The target is a DUF317 domain-containing protein from Actinomycetes, possibly a single domain of it: MERIVDLDAAAAEIERRYGEWAGAGLKVGATTWREEAAEWPQSLETERDRVRDPDSVGVSIVGAEGAEAEITLFRGGWADVGFFSERTGWEAVFECPAIRSPAQFGAVLDAVTTRAFGTGSAGSAATPTTRQ

The starting binder is a nanobody, numbered sequentially along its chain: QVQLVESGGSLVQPGGSLRLSCAASGRTDDLKGMGWFRQAPGKEREFVAAIRLRSGSTNYADSAKGRFTLSRDNTKNTVYLQMNSLKPDDTAVYYCAAAVRFSNYRREEDYDYWGQGTQVTVSS

In silico complex, binder last:
């Protein structure tokens, strides 16, 4: 797999958000790594130093009433994004956005958790003065 | 592109146990989930259990909770349904299914591939 995006920097985007997610009441799985050379079904590693040449990094998040999100970034420059919750009417959403940087991955993490669980949506407070 | 083969269906007495197996072959790299459905005579096919292949997260129909356990073999393209405390109402053909898309895996339309089924009969 081509090396388009830095997976270690992307893992830092996940780690930066653990506290916020936990504070919102979400159950957050450990950051997981997949070894590129591993045969299917590839074991996921939670210890970075047990993986020599990762091809992906991921996280699973569980919310209220069985709401779930699963996000995996592939070093080739895309993510597999899946989630469902009360906010989606319990309909699954599956998207494969292009990701060219760790910062874009962080933005995808934020968008997914807002859409699935409502995290960060309080920052969209009403515009106070431009409309009557 | 993906073939699924169930095995392990049998005749058992009430209170007994069975382990069903589903072996996947072909282009399995894209599979995101696998599940079990069952169809009793004269009834519609219904969801039993499903697993997300990357995370290992499982979910169960109410009728299966506490009695059935879905697991996967880390060294094979195989999932297992361990069925304990079997009742006559569990008599059905059990189908394995596999999906290439993320979902909650509780509906037939969530799945892209289906096995041929294996018969489970619970009778005294």
């Amino acid at each position: 797999m081509e090396r388009i995006v830095d997976l270690d920097a992307a893992a830092a985007e996940i780690e930066r958000r653990y506290g916020e997610w936990a504070g919102a009441g979400l159950k957050v799985g450990a950051t997981t790594w997949r070894e590129e050379a591993a045969e299917w079904p590839q074991s996921l590693e939670t210890e970075r130093d047990r993986v020599r040449d990762p091809d992906s990094v991921g996280v699973s998040i569980v919310g209220a009433e069985g709401a779930e999100a699963e996000i995996t970034l592939f070093r080739g420059g895309w993510a597999d994004v899946g989630f469902f919750s009360e906010r989606t009417g319990w309909e699954a959403v599956f998207e494969c956005p292009a990701i060219r940087s760790p910062a874009q991955f962080g933005a995808v993490l934020d968008a997914v958790t807002t859409r699935a669980f409502g995290t960060g949506s309080a920052g969209s407070a009403a515009t106070p003065t431009t409309r009557q | 592109q993906v073939q699924l083969v169930e095995s392990g269906g049998s005749l058992v007495q009430p209170g007994g146990s069975l382990r069903l197996s589903c072996a996947a072959s072909g282009r399995t790299d894209d599979l995101k989930g696998m599940g079990w459905f069952r169809q009793a005579p004269g009834k519609e096919r219904e969801f039993v259990a499903a697993i997300r292949l990357r995370s290992g997260s499982t979910n169960y129909a109410d009728s299966a909770k506490g009695r059935f356990t879905l697991s996967r073999d880390n060294t094979k393209n195989t999932v297992y349904l361990q069925m304990n405390s079997l009742k006559p109402d569990d008599t059905a053909v059990y189908y394995c299914a596999a999906a290439v898309r993320f979902s909650n895996y509780r509906r037939e339309e969530d799945y892209d591939y289906w096995g041929q089924g294996t018969q489970v009969t619970v009778s005294s």

All structures and binding outcomes here are computed predictions, not laboratory measurements.

## Mutant 1

This mutant changes the binder's arginine 54 to tyrosine in CDR2, and phenylalanine 102 to lysine and serine 103 to methionine in CDR3. On the target, Arg54 contacts Leu44 and hydrogen-bonds to Thr72, Phe102 lies against Glu70, Gly82, Phe83 and Phe84, and Ser103 grazes Phe84 and Ala92.

It ranks lower than the starting design, which remains the baseline. No reliable pose emerges, possibly because a charged lysine suits the aromatic patch poorly.

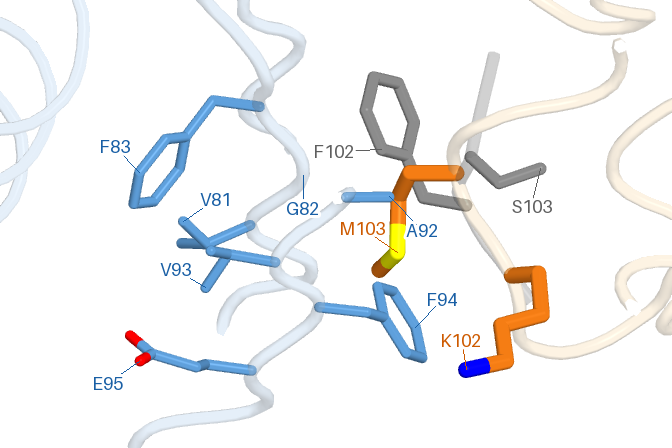
Phenylalanine 102 to lysine and serine 103 to methionine, overlaid on the earlier pose near the target's Phe83 and Phe94, with old side chains gray, new ones orange and target residues blue. Each close-up shows one of several predicted models, with close polar atoms joined by dashes; the text counts only contacts that most of the models share.

## Mutant 2

The substitutions are methionine 34 to isoleucine in CDR1 and serine 103 to glycine. Met34 has no consistent target contact, and Ser103 only brushes the target.

The pair is expected to enhance affinity greatly, and both enter the baseline. Ile34 and the binder's Leu53 now pack against the target's Trp40, while Gly103 stays peripheral. The binder's Asp29 gains a hydrogen bond to the target's Gln42, and its Ser57 loses one to Glu68. Better hydrophobic enclosure of Trp40 is a plausible cause, though neither substitution is tested alone.

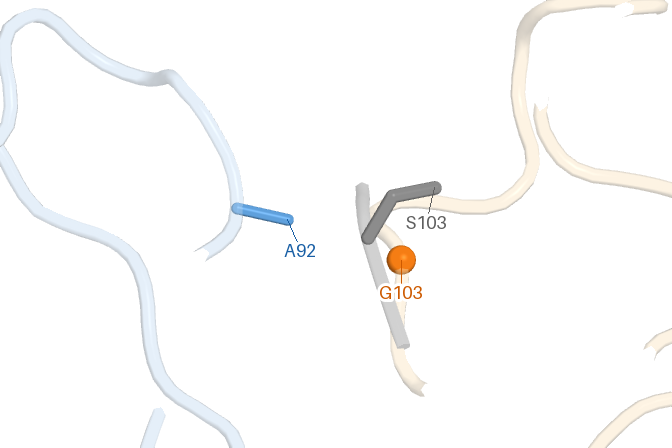
Serine 103 to glycine beside the target's Ala92.

## Mutant 3

Next come serine 55 to proline in CDR2 and valine 100 to threonine in CDR3. Ser55 lightly touches the target's Leu44, Ser60 and Glu70, and Val100 skims its Phe94.

The mutant ranks far lower, with no dependable pose. Such light contacts hardly explain this, but proline restricts the backbone and may distort the loop.

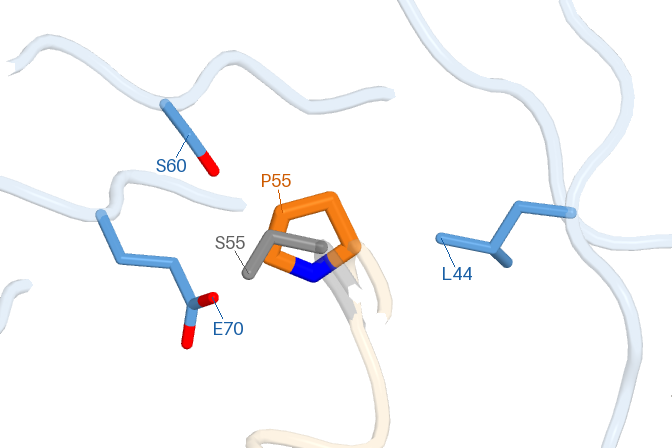
Serine 55 to proline, overlaid on the earlier pose by the target's Leu44, Ser60 and Glu70.

## Mutant 4

Here the binder changes arginine 52 to glycine in CDR2 and asparagine 104 to leucine in CDR3. Arg52 forms a salt bridge with the target's Glu68 and rests against Glu70, while Asn104 lies on the target's Phe84.

The change is predicted to be very harmful, and the binder cannot be placed with confidence. Removing a positive charge from between these glutamates is a likely contributor.

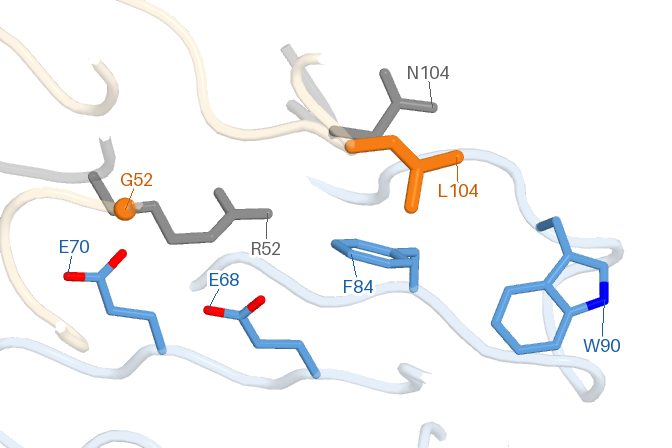
Arginine 52 to glycine and asparagine 104 to leucine near the target's Glu68, Glu70 and Phe84.

## Mutant 5

Two CDR3 neighbors change, arginine 101 to methionine and phenylalanine 102 to leucine. Both touch the target's Phe94, and Phe102 also covers Glu70 and Gly82 through Phe84.

Affinity is expected to fall sharply. In a different pose, both new residues still reach Phe94, but Leu102 trades Glu70 and Phe84 for Glu68. Hydrophobicity alone may not replace a flat ring on this strand surface.

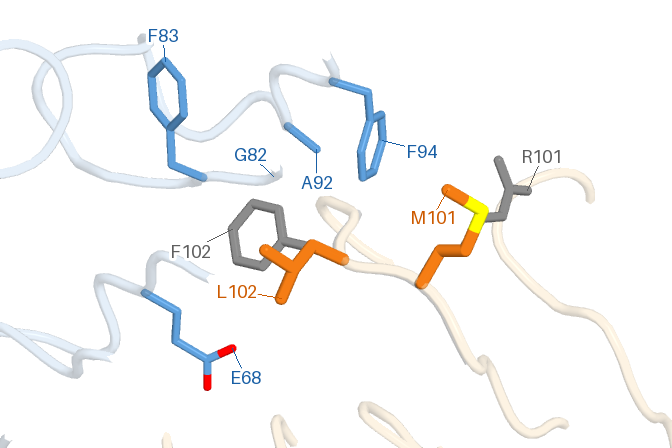
Arginine 101 to methionine and phenylalanine 102 to leucine near the target's Phe83 and Phe94, with the old binder overlaid on the new pose.

## Mutant 6

This mutant combines aspartate 29 to threonine in CDR1 with arginine 52 to asparagine. Asp29 hydrogen-bonds to the target's Gln42 and, through its backbone, to Arg34. Arg52 pairs with the target's Glu68.

It ranks well below the baseline. The pose shifts, Thr29 only grazes the target's Pro41, and the binder's Lys32 loses its salt bridge to Asp80. Asn52 hydrogen-bonds to Glu68, but a neutral amide probably holds it less firmly.

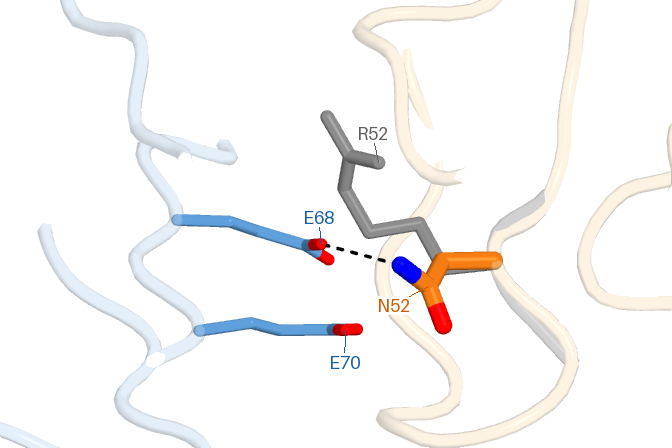
Arginine 52 to asparagine by the target's Glu68 and Glu70, with the old binder overlaid on the new pose.

## Mutant 7

The substitutions are leucine 53 to phenylalanine, arginine 54 to isoleucine and arginine 101 to lysine. On the target, Leu53 touches Trp40 and Arg101 touches Phe94. Arg54 lies along Leu44, Glu70 and Thr72 and makes hydrogen bonds, including one to the Thr32 backbone, but sits near the like-charged Arg34.

Together they are predicted to be very harmful. In a shifted pose, Phe53 and Lys101 have no consistent contacts and Ile54 has only faint ones. The binder's Ala24 and Thr28 also leave Trp40, suggesting that the packing around that ring is disrupted.

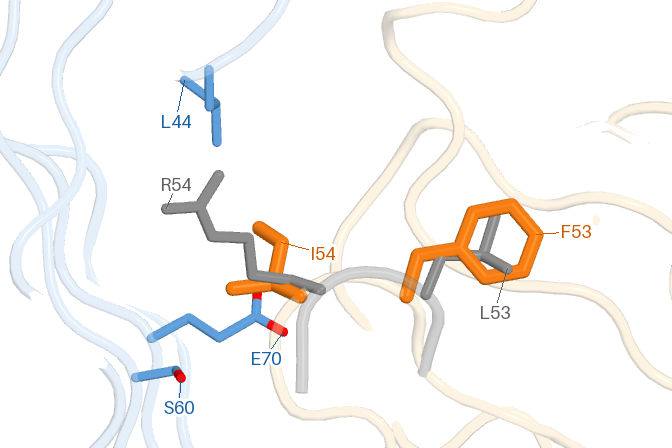
Leucine 53 to phenylalanine and arginine 54 to isoleucine near the target's Leu44, Ser60 and Glu70, with the old binder overlaid on the new pose.

## Mutant 8

Now the binder changes arginine 54 to lysine and phenylalanine 102 to methionine. Arg54 lies across the target's Leu44, Glu70 and Thr72, and Phe102 covers its aromatic patch.

Conservative as they look, these substitutions are expected to reduce affinity greatly. No credible pose results, perhaps because flexible methionine cannot reproduce the ring's packing.

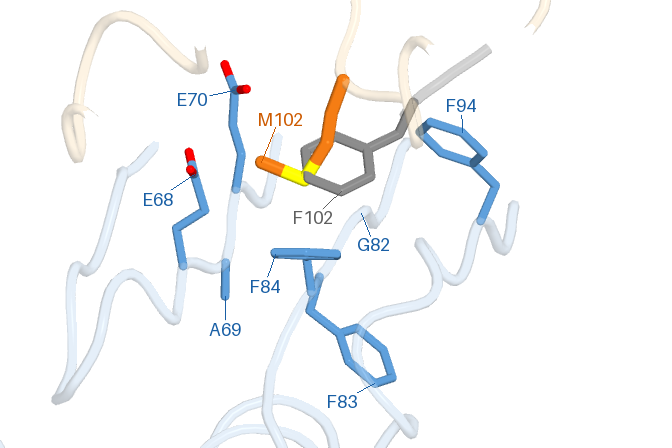
Phenylalanine 102 to methionine among the target's Glu70, Phe83, Phe84 and Phe94.

## Mutant 9

This mutant carries aspartate 29 to lysine and glycine 103 to leucine. Asp29 bonds to the target's Arg34 and Gln42, while Gly103 scarcely meets its Phe84 and Ala92.

The pair is predicted to be harmless, ranking about level, and the baseline is kept. Lys29 forms salt bridges with the target's Glu36 and Asp55 but approaches the positive Arg34, and Leu103 only brushes Ala92. The binder's Arg107 loses its salt bridge to Glu91, and its Asn104 leaves Phe84. Gains and losses may cancel.

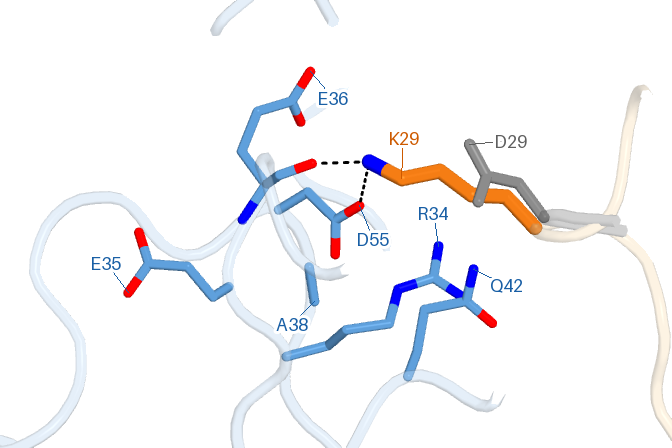
Aspartate 29 to lysine near the target's Arg34, Glu36, Gln42 and Asp55.

## Mutant 10

The substitutions are aspartate 29 to tyrosine, lysine 32 to arginine in CDR1, and arginine 54 to leucine. On the target, Asp29 bonds to Arg34 and Gln42, Lys32 pairs with Asp80 and touches Phe94, and Arg54 lies over Leu44, Glu70 and Thr72, close to Arg34.

The mutant ranks higher, and all three join the baseline. Tyr29 packs against the target's Met1 and hydrogen-bonds to Arg34 and Asp55. Arg32 keeps the Asp80 salt bridge, and Leu54 settles onto the target's Thr72, Phe74 and Asp80. Added packing and relief of charge repulsion may both help, but the credit cannot be divided.

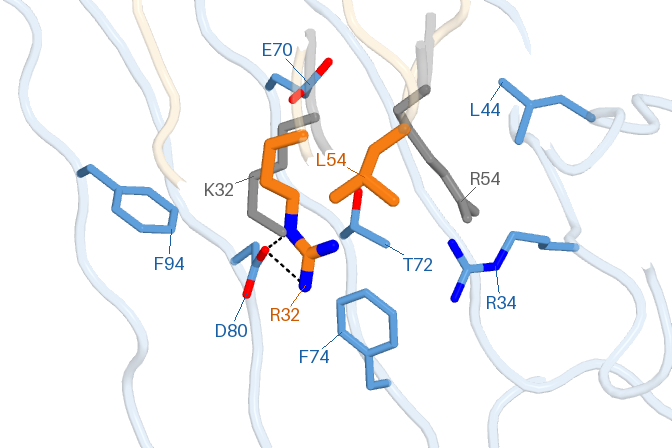
Lysine 32 to arginine and arginine 54 to leucine near the target's Arg34, Thr72, Phe74 and Asp80.

## Mutant 11

Here the binder changes tyrosine 29 to phenylalanine, leucine 53 to arginine and serine 55 to methionine. On the target, Tyr29 contacts Met1, Arg34 and Asp55, Leu53 touches Trp40, and Ser55 hydrogen-bonds to Glu70 through both backbone and side chain.

A large loss of affinity is predicted, and no pose is trustworthy. Removing two bonding hydroxyls and placing a charge beside Trp40 could each contribute.

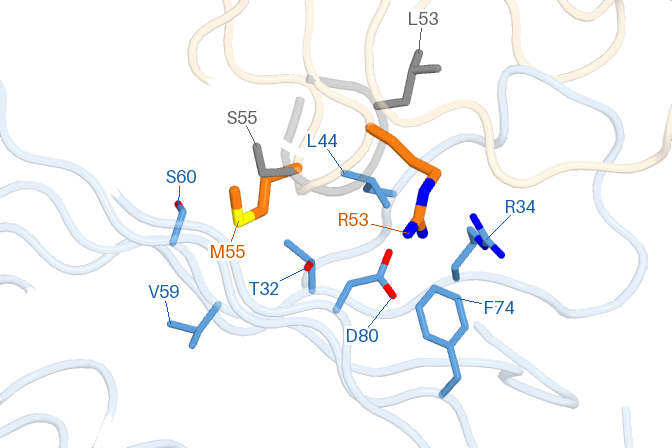
Leucine 53 to arginine and serine 55 to methionine, overlaid on the earlier pose near the target's Arg34, Leu44 and Phe74.

## Mutant 12

This mutant pairs arginine 32 to tyrosine with glycine 103 to arginine. Arg32 makes the salt bridge to the target's Asp80, and Gly103 skims its Ala92.

It ranks much lower. Tyr32 still hydrogen-bonds to Asp80, and Arg103 adds no firm contact. The binder's Tyr29 loses the target's Met1 and Asp55, and its Leu54 loses Thr72. The charge pair may help hold these neighbors in place.

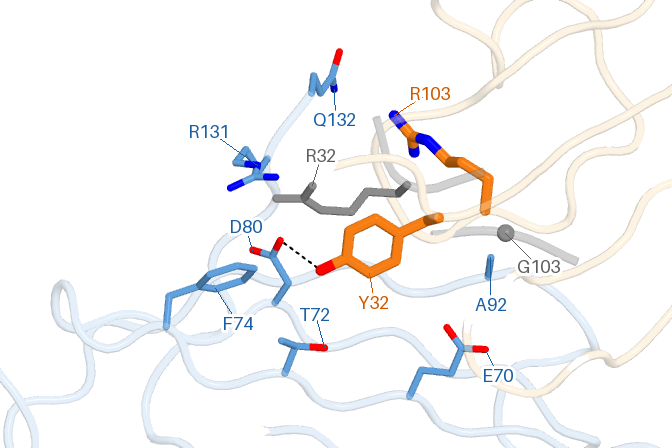
Arginine 32 to tyrosine and glycine 103 to arginine near the target's Phe74, Asp80 and Ala92.

## Mutant 13

Next are arginine 101 to tyrosine and phenylalanine 102 to asparagine. Arg101 rests on the target's Phe94, and Phe102 spans Glu70, Gly82 through Phe84, Ala92 and Phe94.

The combination is predicted to be strongly harmful and yields no convincing pose. A ring at 101 apparently does not make up for a small polar residue at 102.

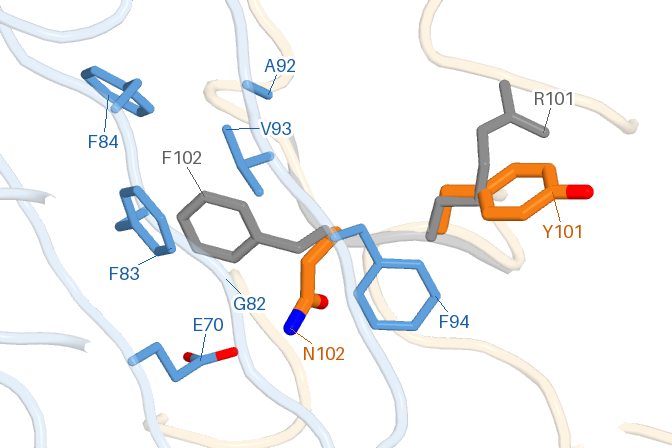
Arginine 101 to tyrosine and phenylalanine 102 to asparagine, overlaid on the earlier pose by the target's Phe83, Phe84 and Phe94.

## Mutant 14

The binder changes arginine 52 to tyrosine and glycine 103 to isoleucine. Arg52 pairs with the target's Glu68, and Gly103 lies just within reach of its Ala92.

The mutant ranks far below the baseline, its placement uncertain. The lost charge is a likely cause, though a beta-branched residue at 103 might also strain CDR3.

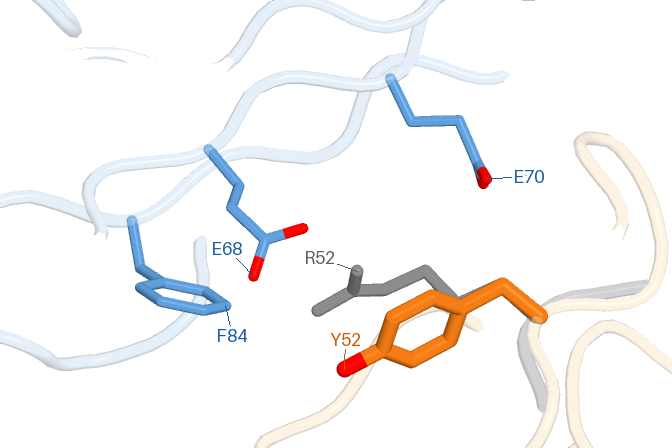
Arginine 52 to tyrosine, overlaid on the earlier pose by the target's Glu68, Glu70 and Phe84.

## Mutant 15

This mutant has arginine 52 to asparagine and phenylalanine 102 to serine. The old residues hold the target's Glu68 and its aromatic patch, respectively.

The pair is expected to reduce affinity severely, and no reliable complex forms in the prediction. Two short, neutral side chains probably replace neither the charge nor the buried surface.

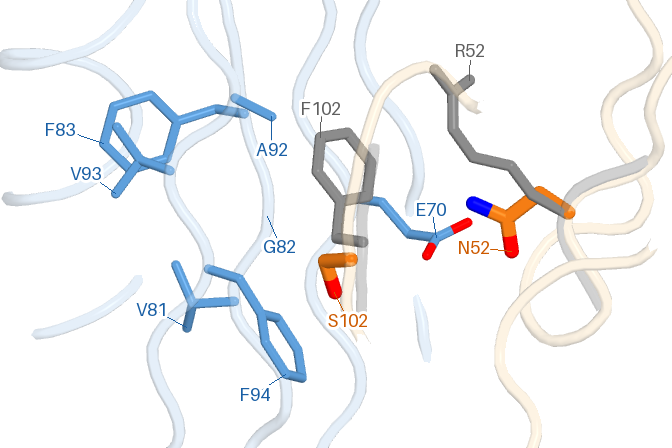
Arginine 52 to asparagine and phenylalanine 102 to serine, overlaid on the earlier pose near the target's Glu70, Phe83 and Phe94.

## Mutant 16

The substitutions are threonine 28 to tryptophan in CDR1, and arginine 101 to leucine and arginine 107 to phenylalanine in CDR3. On the target, Thr28 touches Trp40, Arg101 touches Phe94, and Arg107 forms a salt bridge with Glu91.

They are predicted to be very harmful. Trp28 reaches Trp40 and Pro41 and Leu101 keeps Phe94, but Phe107 finds no lasting partner. The pose shifts, and the binder's Ala24 and Tyr29 lose contacts. Crowding near Trp40 or the missing salt bridge could be responsible.

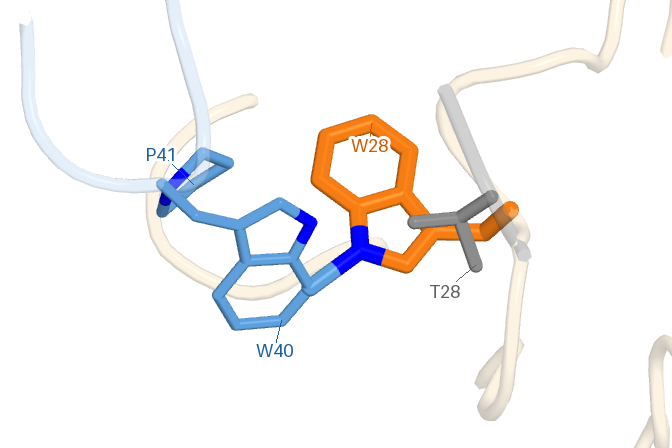
Threonine 28 to tryptophan by the target's Trp40 and Pro41, with the old binder overlaid on the new pose.

## Mutant 17

Here the changes are tyrosine 29 to phenylalanine, arginine 32 to leucine and leucine 54 to isoleucine. On the target, Tyr29 contacts Met1, Arg34 and Asp55, Arg32 pairs with Asp80, and Leu54 covers Thr72, Phe74 and Asp80.

The mutant ranks much lower. Phe29 keeps only Arg34, Leu32 moves to Phe94, and Ile54 moves to Leu44. Both target aspartates lose these polar partners, which nonpolar packing seems unable to offset.

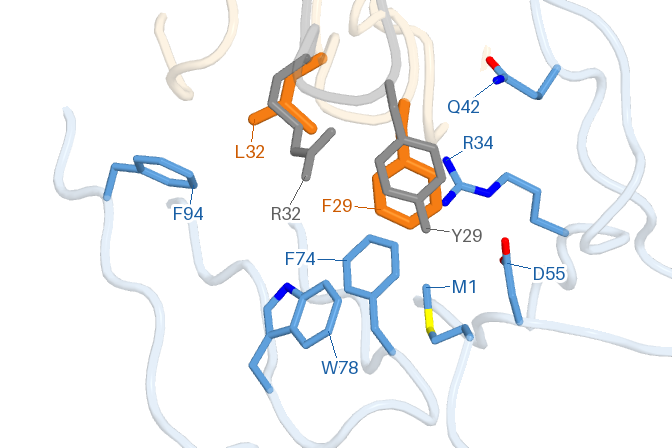
Tyrosine 29 to phenylalanine and arginine 32 to leucine near the target's Arg34, Asp55 and Phe94.

## Mutant 18

This mutant changes leucine 31 to glycine in CDR1, arginine 32 to tryptophan and glycine 103 to lysine. On the target, Leu31 lies against Trp40, Arg32 pairs with Asp80, and Gly103 grazes Ala92.

Predicted affinity drops steeply, and the pose is unresolved. Losing both Trp40 packing and the Asp80 charge pair is a plausible explanation.

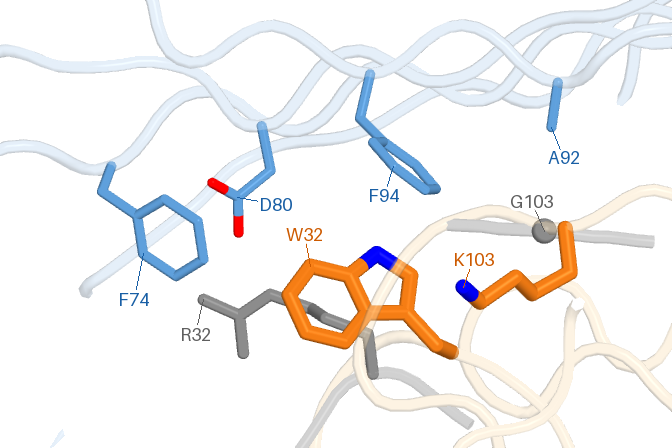
Arginine 32 to tryptophan and glycine 103 to lysine near the target's Phe74, Asp80, Ala92 and Phe94.

## The resulting design and its interface

The best design is mutant 10, which ranks far higher than the start and has a confidently predicted interface. It carries Tyr29, Arg32, Ile34, Leu54 and Gly103: QVQLVESGGSLVQPGGSLRLSCAASGRTYDLRGIGWFRQAPGKEREFVAAIRLLSGSTNYADSAKGRFTLSRDNTKNTVYLQMNSLKPDDTAVYYCAAAVRFGNYRREEDYDYWGQGTQVTVSS

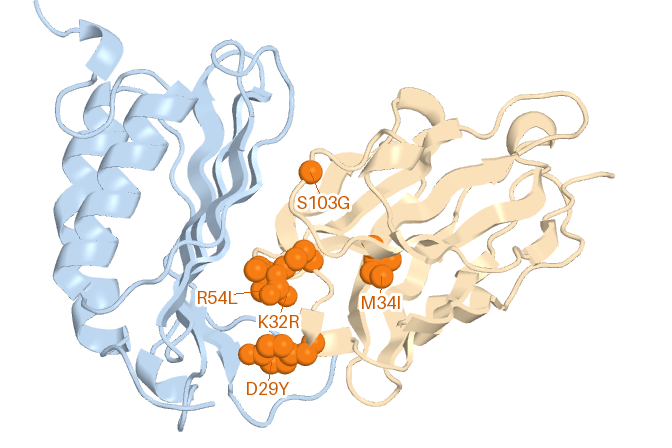
The final complex, with the target pale blue, the binder pale orange and side chains that differ from the start as orange spheres.

Because every mutant combines substitutions, preferences at single positions are inferences. The predictions favor covering two hydrophobic features. The target's protruding Trp40 is enclosed by the binder's Ala24, Thr28, Leu31, Ile34, Leu53 and Val79, all small or aliphatic. The target's patch around Gly82, Phe83, Phe84 and Phe94 takes the ring of the binder's Phe102, flanked by Arg101 and Asn104. Every mutant replacing that ring ranks lower.

Around these features, the predictions favor polar partners for the target's acids. The binder's Arg32, Arg52 and Arg107 meet Asp80, Glu68 and Glu91, respectively, while the hydroxyls of its Tyr29 and Ser55 suit Asp55 and Glu70. At binder position 54, leucine fits against the target's Thr72 and Phe74, whereas even isoleucine appears only in lower-ranking mutants. Binder position 103 is peripheral, and nothing tried there clearly improves on glycine.

The predictions argue against removing the ring at binder position 102, neutralizing positions 32 or 52, stripping the hydroxyls from 29 and 55, and putting bulky rings, new charges or gaps into the packing around the target's Trp40.